# Fitting a nanobody to the helical surface of MESH1

This site on MESH1, a guanosine-3',5'-bis(diphosphate) 3'-pyrophosphohydrolase, posed a problem of mixed chemistry: a few hydrophobic side chains sat among many charged ones, so a binder had to cover the former without stranding the latter. All structures here, and every gain, loss or tie, were computed rather than measured.

Target: MGSEVAQVLEAADFAARKHRWQRRKDPEETPYINHPIGVARILTREAGITDIVVLQAALLHDTVEDTNTTLDEVELHFGAQVRHLVEEVTDDKTLPKLERKRLQVEQAPNSSLGAKLVKLADKLYNLRDLNRSTPKGWSEHRVQEYFQWAAQVVRGLQGTNQQLEEALKKLFEDRGLTL

Starting nanobody: QVQLQESGGGLVAAGGSLRLSCAASGNDFEDYAMGWYRQAPGKERELVASIKSPIFTNYADSVKGRFTISRDNAKNTVYLAMASLKPEDTAVYYCAAADIDPERRRRPPKGPSMYWGQGTQVTVSS

Predicted complex (target, then binder):
Amino acid sequence: MGSEVAQVLEAADFAARKHRWQRRKDPEETPYINHPIGVARILTREAGITDIVVLQAALLHDTVEDTNTTLDEVELHFGAQVRHLVEEVTDDKTLPKLERKRLQVEQAPNSSLGAKLVKLADKLYNLRDLNRSTPKGWSEHRVQEYFQWAAQVVRGLQGTNQQLEEALKKLFEDRGLTL
Amino acid sequence: QVQLQESGGGLVAAGGSLRLSCAASGNDFEDYAMGWYRQAPGKERELVASIKSPIFTNYADSVKGRFTISRDNAKNTVYLAMASLKPEDTAVYYCAAADIDPERRRRPPKGPSMYWGQGTQVTVSS
């Protein structure tokens, strides 16, 4: 119905406002909002996903993690299903970064289908970004380490979406990595 | 700053109806998403219904078809019409509000994003 387009735009507007002052780490300091929009676009354009709950979660997936947004706020605005997906894809910021990365690997296989889709698209976006433009202060060794970690996460997400997995497989093979 | 006051709770027989009201004080009521949560003894608080506008509403699966959320911006009030009540609906019901547009100026959002009422008891007897 027409309300589905409005619901997706509502999530995009919310995310844009929450990420308003944030920048990516690339040398051009791209507005952060390009990332959640790009993740949602990968889901629609490349993976054929039309599930509004999944698309809203993709648009919102960094709001709780990277802004002052709470899961209760997400729930009041977008409902319990979106809240639960965002919760699945939000790291526990009370933990050290290395532990959060290890938990992403451990949790990947037990994620819901919607969460697996968002996670696959998120990794695809980020790996393409790394190939296009190295973040400020990163060495090639650090880029390779990121690819190695991402491969571990993606191995736990296999069996979810053939198009996303084939795109990721190609990126990993170009770096000498096998899923 | 928003203050919320619930009313309309009470004891009702199973199959009966109640209408909860939540009066909001403060400015710009129409700029808030409004909702109702409930918490039964020994359970976590759960969203019952939320409303931004007549075309943006959400309901818990357990209340769909029985409960209706609405708002009257002229009276700064949100309502929860509850019909076909069941003993499982027994809980403290809380009104909640969140700013639909938390960025009104050019700086990061500040303070808590949600406001809560003190709650009103609904008890459904068999």
């Amino acid at each position: 119905m027409g309300s589905e387009v409005a619901q997706v735009l509502e999530a995009a507007d919310f995310a844009a406002r929450k990420h308003r002052w944030q920048r990516r780490k690339d040398p051009e300091e791209t507005p952060y909002i390009n990332h959640p929009i790009g993740v949602a676009r990968i889901l629609t354009r490349e993976a054929g996903i039309t599930d509004i709950v999944v698309l809203q979660a993709a648009l919102l997936h960094d709001t709780v993690e990277d802004t002052n947004t709470t899961l209760d706020e997400v729930e009041l605005h977008f409902g319990a299903q979106v809240r639960h997906l965002v919760e699945e894809v939000t790291d526990d910021k009370t933990l050290p970064k290395l532990e959060r990365k290890r938990l992403q690997v451990e949790q990947a296989p037990n994620s819901s289908l919607g969460a697996k889709l968002v996670k696959l698209a998120d990794k695809l976006y980020n790996l393409r970004d790394l190939n296009r433009s190295t973040p400020k202060g990163w060495s090639e060794h650090r880029v390779q380490e990121y690819f190695q970690w991402a491969a571990q996460v993606v191995r736990g997400l296999q069996g979810t979406n053939q198009q996303l997995e084939e795109a990721l497989k190609k990126l990993f093979e170009d770096r000498g990595l096998t899923l | 700053q928003v203050q919320l006051q619930e009313s309309g709770g009470g004891l009702v027989a199973a199959g009966g109806s109640l209408r909860l009201s939540c009066a909001a004080s403060g400015n710009d009521f129409e700029d808030y998403a409004m909702g109702w949560y409930r918490q039964a003894p020994g359970k976590e608080r759960e969203l019952v219904a939320s409303i931004k506008s007549p075309i943006f509403t959400n309901y818990a699966d357990s209340v769909k078809g029985r409960f209706t959320i609405s708002r009257d911006n002229a009276k700064n009030t949100v309502y929860l019409a509850m019909a076909s009540l069941k003993p499982e609906d027994t809980a403290v019901y809380y009104c909640a509000a969140a700013d639909i547009d938390p960025e009104r100026r050019r700086r990061p959002p500040k303070g808590p994003s949600m406001y809560w009422g003190q709650g009103t008891q609904v008890t459904v007897s068999s």

Numbering runs sequentially along each chain, with no antibody scheme. Mutations were always in the nanobody, and each round was compared with the reference, the best design up to then.

## The contacts around target Leu76 and His77

Round 1 was Gly35Ala + Ser50Leu + Ser113Gly. Gly35 grazed target Leu76, Ser50 packed against that leucine and hydrogen-bonded to its backbone, and Ser113 rested on target Glu73. The set was expected to hurt badly. No reliable pose emerged; crowding or the loss of the serine's hydrogen bond could have been responsible.

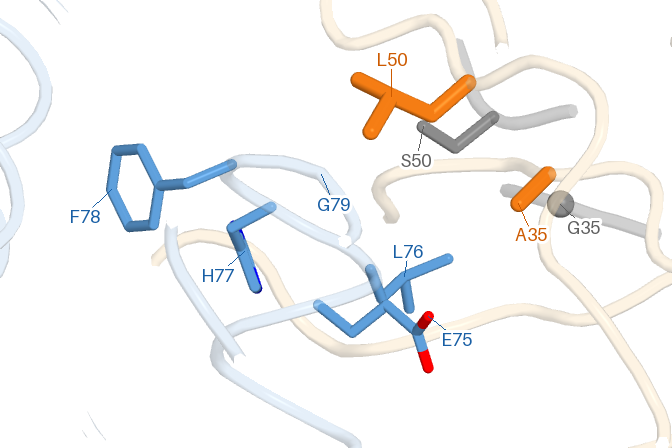
Ser50Leu and Gly35Ala near target Glu75 to Gly79, with old side chains gray, new ones orange and target residues blue. Each close-up shows one of several predicted models, with close polar atoms joined by dashes; some don't hold up in repeat predictions, and the text doesn't count them.

Round 2 tried Lys52Ser + Ile100Thr + Arg106Trp. Lys52 had a salt bridge to target Glu10 and a hydrogen bond to target His77, which Ile100 brushed, while Arg106 made a backbone hydrogen bond with target Trp21. These mutations were expected to hurt greatly. Thr100 packed on His77, but Ser52 hardly reached it and Trp106 found no stable partner. The lost polar contacts may have added up.

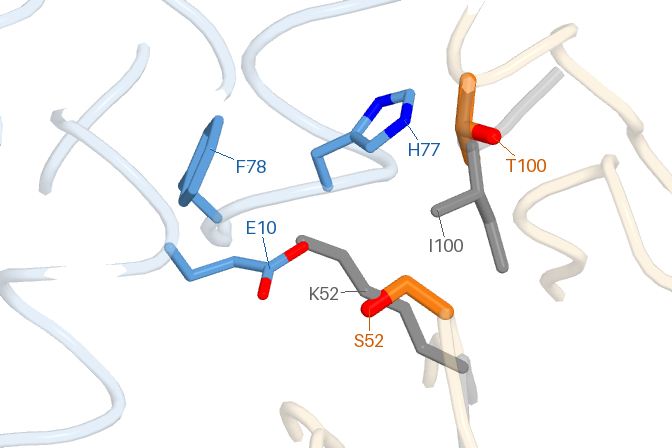
Ile100Thr and Lys52Ser with target Glu10, His77 and Phe78.

In round 3, Ser50Asp + Lys52Asn + Asp99Tyr replaced the same serine and lysine, plus an aspartate skimming target His77. Heavy damage was expected, and the complex could not be modelled with confidence. Burying an aspartate against target Leu76 was one plausible cost.

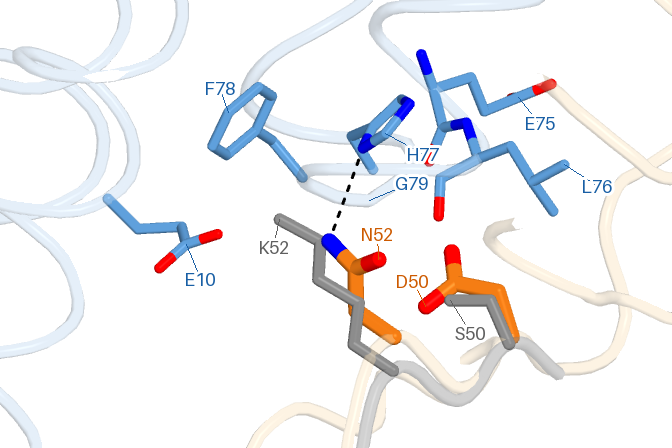
Ser50Asp and Lys52Asn with target Glu10 and Glu75 to Gly79.

Round 4 made Gly35Gln alone, in CDR1 at the glycine grazing target Leu76. It was expected to hurt severely, leaving no credible pose. There was probably little room for a side chain, either against the target or within the nanobody.

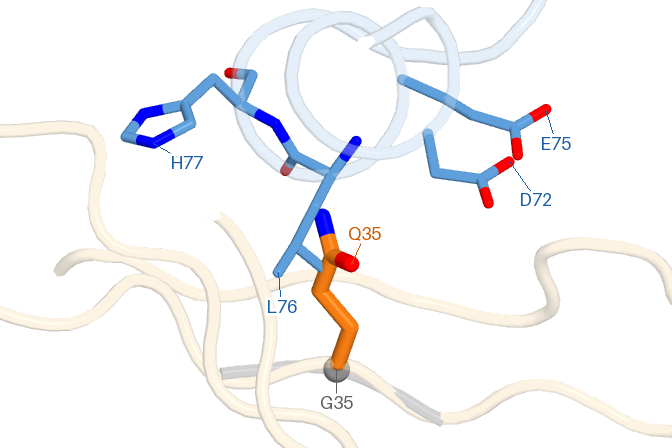
Gly35Gln laid onto the reference pose, beside target Asp72, Glu75, Leu76 and His77.

Round 5 combined Ala33Val + Ala98Val + Gly111Pro. Ala33 packed on target Leu76 and His77, Ala98 only brushed them, and Gly111 had no lasting contact. The combination was expected to help and became the reference. Val33 kept both partners, Val98 packed on target Glu73 and Leu76, and Pro111 stayed clear. The valines may have filled space around the leucine, or the proline may have stiffened CDR3.

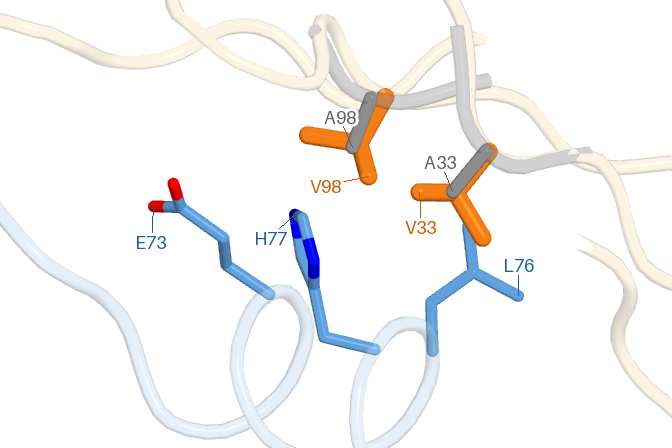
Ala33Val and Ala98Val against target Glu73, Leu76 and His77.

## The CDR2 and CDR3 flanks

Round 6 was Gly35Lys + Pro102Phe + Pro112Arg. Beyond the glycine near target Leu76, it altered Pro102, lightly touching target Lys18, and Pro112, packed on target Asn68. It was expected to hurt sharply, and no dependable pose was found. Bulk at position 35 was again a suspect, though not isolated here.

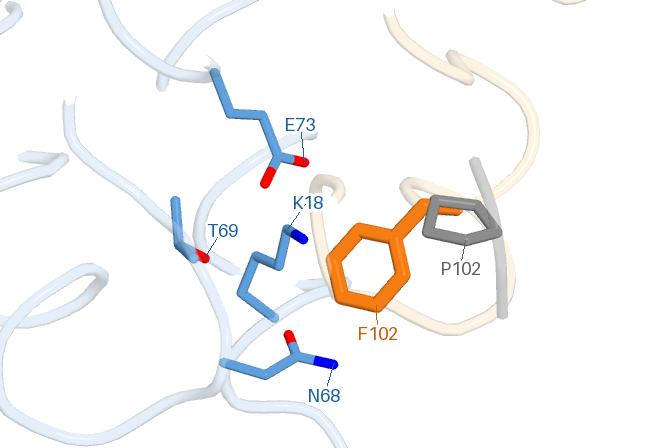
Pro102Phe laid onto the reference pose, with target Lys18, Asn68, Thr69 and Glu73.

Round 7 introduced Asn58Arg + Ala97Val + Lys110Thr. Asn58 hydrogen-bonded to the backbone of target His77 and packed on target Phe78 and Gly79; Ala97 and Lys110 grazed target Leu76 and Asn68, respectively. This was expected to hurt considerably. Arg58 bonded to the His77 and Phe78 backbones but left Gly79, and framework Tyr37 traded its hydrogen bond to target Glu75 for one to the target Asp72 backbone. These shifts did not clearly explain so large a drop.

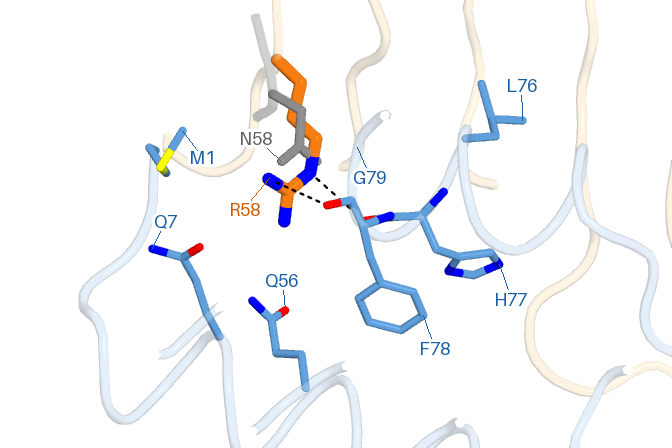
Asn58Arg among target residues including Gln7, His77, Phe78 and Gly79.

Round 8 tested Thr57Ile, at a CDR2 residue with no consistent target contact. Little difference was expected, so the reference stayed. The isoleucine found no partner either.

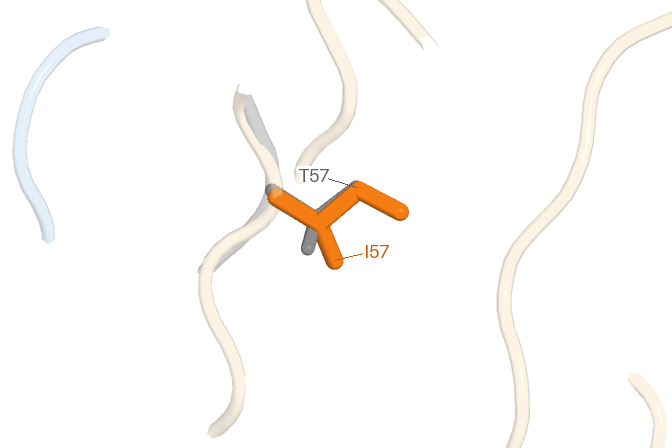
Thr57Ile, with no target residue close enough to draw.

Round 9 made Pro112Ala, removing the CDR3 proline that lay on target Asn68. This was expected to help, and it was carried forward. Ala112 packed on target Glu73, which Val98 released, while Pro111 took over Asn68. Dropping the ring probably let the loop settle differently.

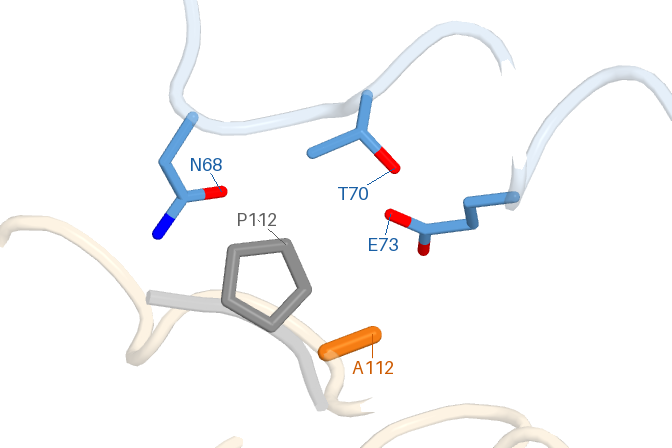
Pro112Ala beside target Asn68, Thr70 and Glu73.

Round 10 applied Ile100Pro + Asp101Glu + Ala112Gly. Ile100 packed on target His77 and made a backbone hydrogen bond with target Arg17, Asp101 lay against Arg17 and paired with target Arg20, and Ala112 sat on target Glu73. The trio was expected to hurt. Pro100 kept only glancing contacts, Glu101 moved its salt bridge to Arg17, and Gly112 gained a backbone hydrogen bond with target Thr70. Reduced packing at 100 and 112 may have outweighed that gain.

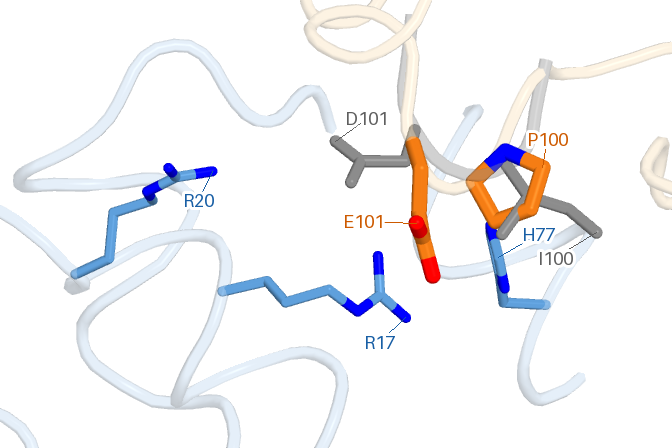
Asp101Glu and Ile100Pro with target Arg17, Arg20 and His77.

Round 11 was Asp99Leu + Lys110Glu + Met114Ile. Asp99 had no steady partner by then, Lys110 skimmed target Asn68, and Met114 packed on target Asp72 and Leu76. They were expected to leave things much as they were, and none was kept. Leu99 brushed target His77, Glu110 made a backbone hydrogen bond with Asn68, and Ile114 held only Asp72, so gains and losses may have cancelled.

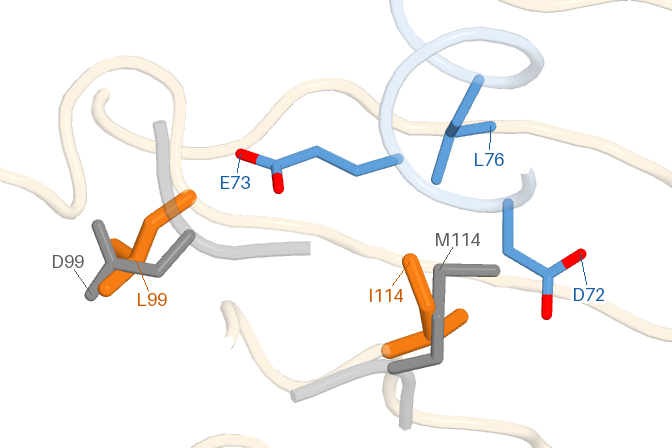
Met114Ile and Asp99Leu near target Asp72, Glu73 and Leu76.

## The target's first helix and the end of CDR3

Round 12 brought Phe56Leu + Pro109Gly + Met114Ile. Phe56 packed on target Ala6, Pro109 grazed target Asn68, and Met114 still touched target Asp72 and Leu76. Expected to help, this set became the reference. Leu56 spread across target Ala6, Gln7 and Glu10, while Gly109 barely met Asn68 and Ile114 again held only Asp72. A closer fit of leucine to the helix was plausible, but no mutation could be credited alone.

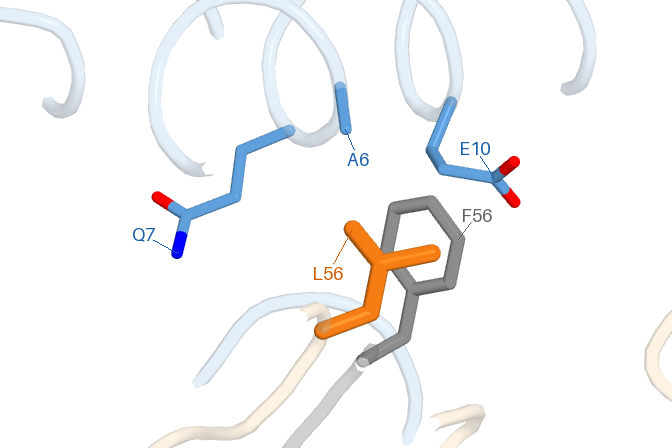
Phe56Leu against target Ala6, Gln7 and Glu10.

Round 13 tried Lys52Leu, replacing the lysine that paired with target Glu10 and packed on target His77. It was expected to be roughly neutral and was not adopted. Leu52 scarcely touched either, while nanobody Glu103 gained a salt bridge to target Arg20. The lysine's salt bridge therefore seemed dispensable, at least in this background.

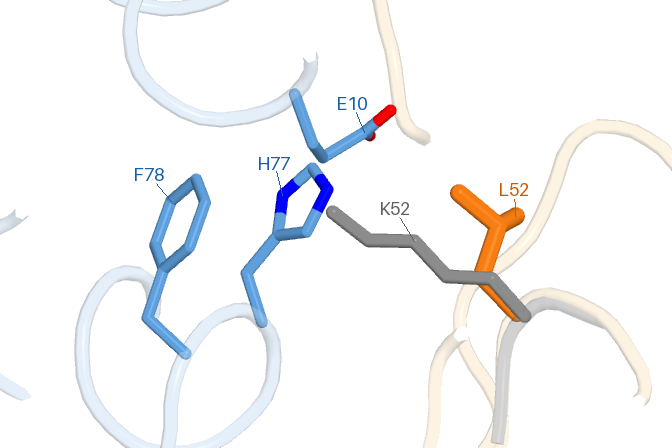
Lys52Leu with target Glu10, His77 and Phe78.

Round 14 was Leu56Lys, at the residue covering target Ala6, Gln7 and Glu10. It was expected to hurt a great deal, and no trustworthy pose remained. Despite the nearby glutamate, this spot apparently needed nonpolar packing more than a positive charge.

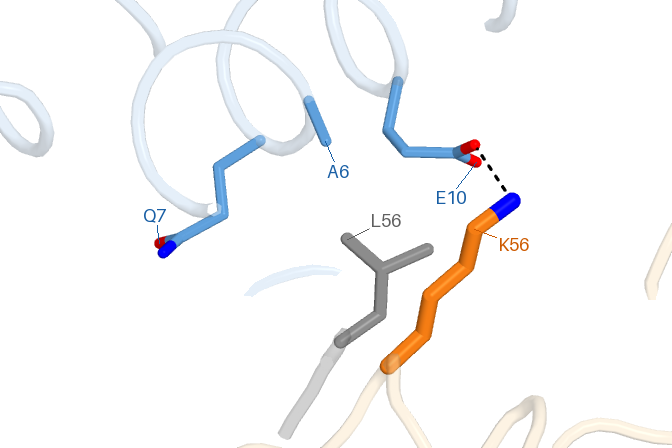
Leu56Lys beside target Ala6, Gln7 and Glu10.

Round 15 combined Lys110Arg + Ala112Pro + Ile114Leu. Lys110 had a backbone hydrogen bond with target Asn68, Ala112 now only brushed target Glu73, and Ile114 packed on target Asp72. No real change was expected, and the reference stood. Arg110 lost the hydrogen bond, Pro112 packed on Asn68 and Glu73, and Leu114 reached Asp72, Glu73 and target Leu76. Alanine's earlier advantage at 112 may have depended on its neighbors, or been offset here.

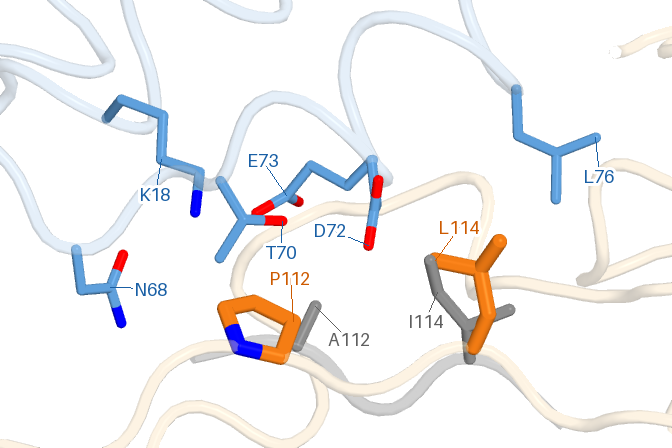
Ile114Leu and Ala112Pro with target Asn68, Thr70, Asp72, Glu73 and Leu76.

Round 16 made Leu56Thr + Ile100Glu + Ile114Asp. Leu56 lay along the target's first helix, Ile100 grazed target His77, and Ile114 rested on target Asp72. The mutations were expected to hurt drastically, with no convincing pose. Removing nonpolar surface and placing an aspartate beside Asp72 could both have contributed.

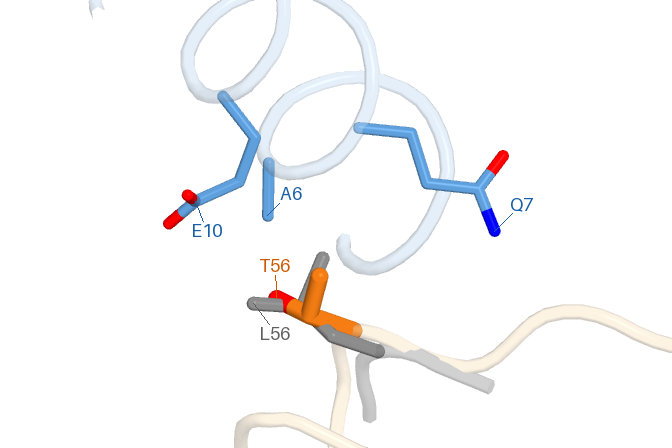
Leu56Thr near target Ala6, Gln7 and Glu10.

## The whole interface

The best design came from round 12 and was predicted to be far better than the start, with a confidently modelled interface. It carried Ala33Val + Phe56Leu + Ala98Val + Pro109Gly + Gly111Pro + Pro112Ala + Met114Ile.

Final nanobody: QVQLQESGGGLVAAGGSLRLSCAASGNDFEDYVMGWYRQAPGKERELVASIKSPILTNYADSVKGRFTISRDNAKNTVYLAMASLKPEDTAVYYCAAVDIDPERRRRPGKPASIYWGQGTQVTVSS

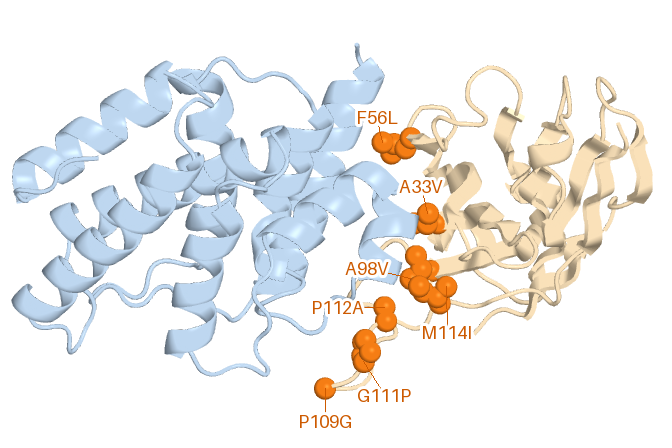
The final complex, with the target pale blue, the nanobody pale orange and the mutated side chains as orange spheres.

The predictions favored modest nonpolar side chains around target Leu76 and His77: valines at nanobody positions 33 and 98, with Gly35 left alone and Ser50 bonding to the Leu76 backbone. They also favored a hydrophobic residue at 56, such as leucine, on target Ala6, Gln7 and Glu10.

Around that core, nanobody Tyr37 and Leu47 met target Glu75, Asn58 covered target Phe78 and Gly79, and acidic Asp101 and Glu103 paired with target Arg17 and Lys18, although none of these was tested alone. Nanobody positions 52, 57 and 110 accepted some substitutions, and 114 accommodated methionine, isoleucine or leucine.

The clearest things to avoid were glutamine at 35 and lysine at 56. On weaker evidence from combined mutations, the predictions also disfavored other side chains at 35, replacing Ser50, and putting an acid at 114 beside target Asp72.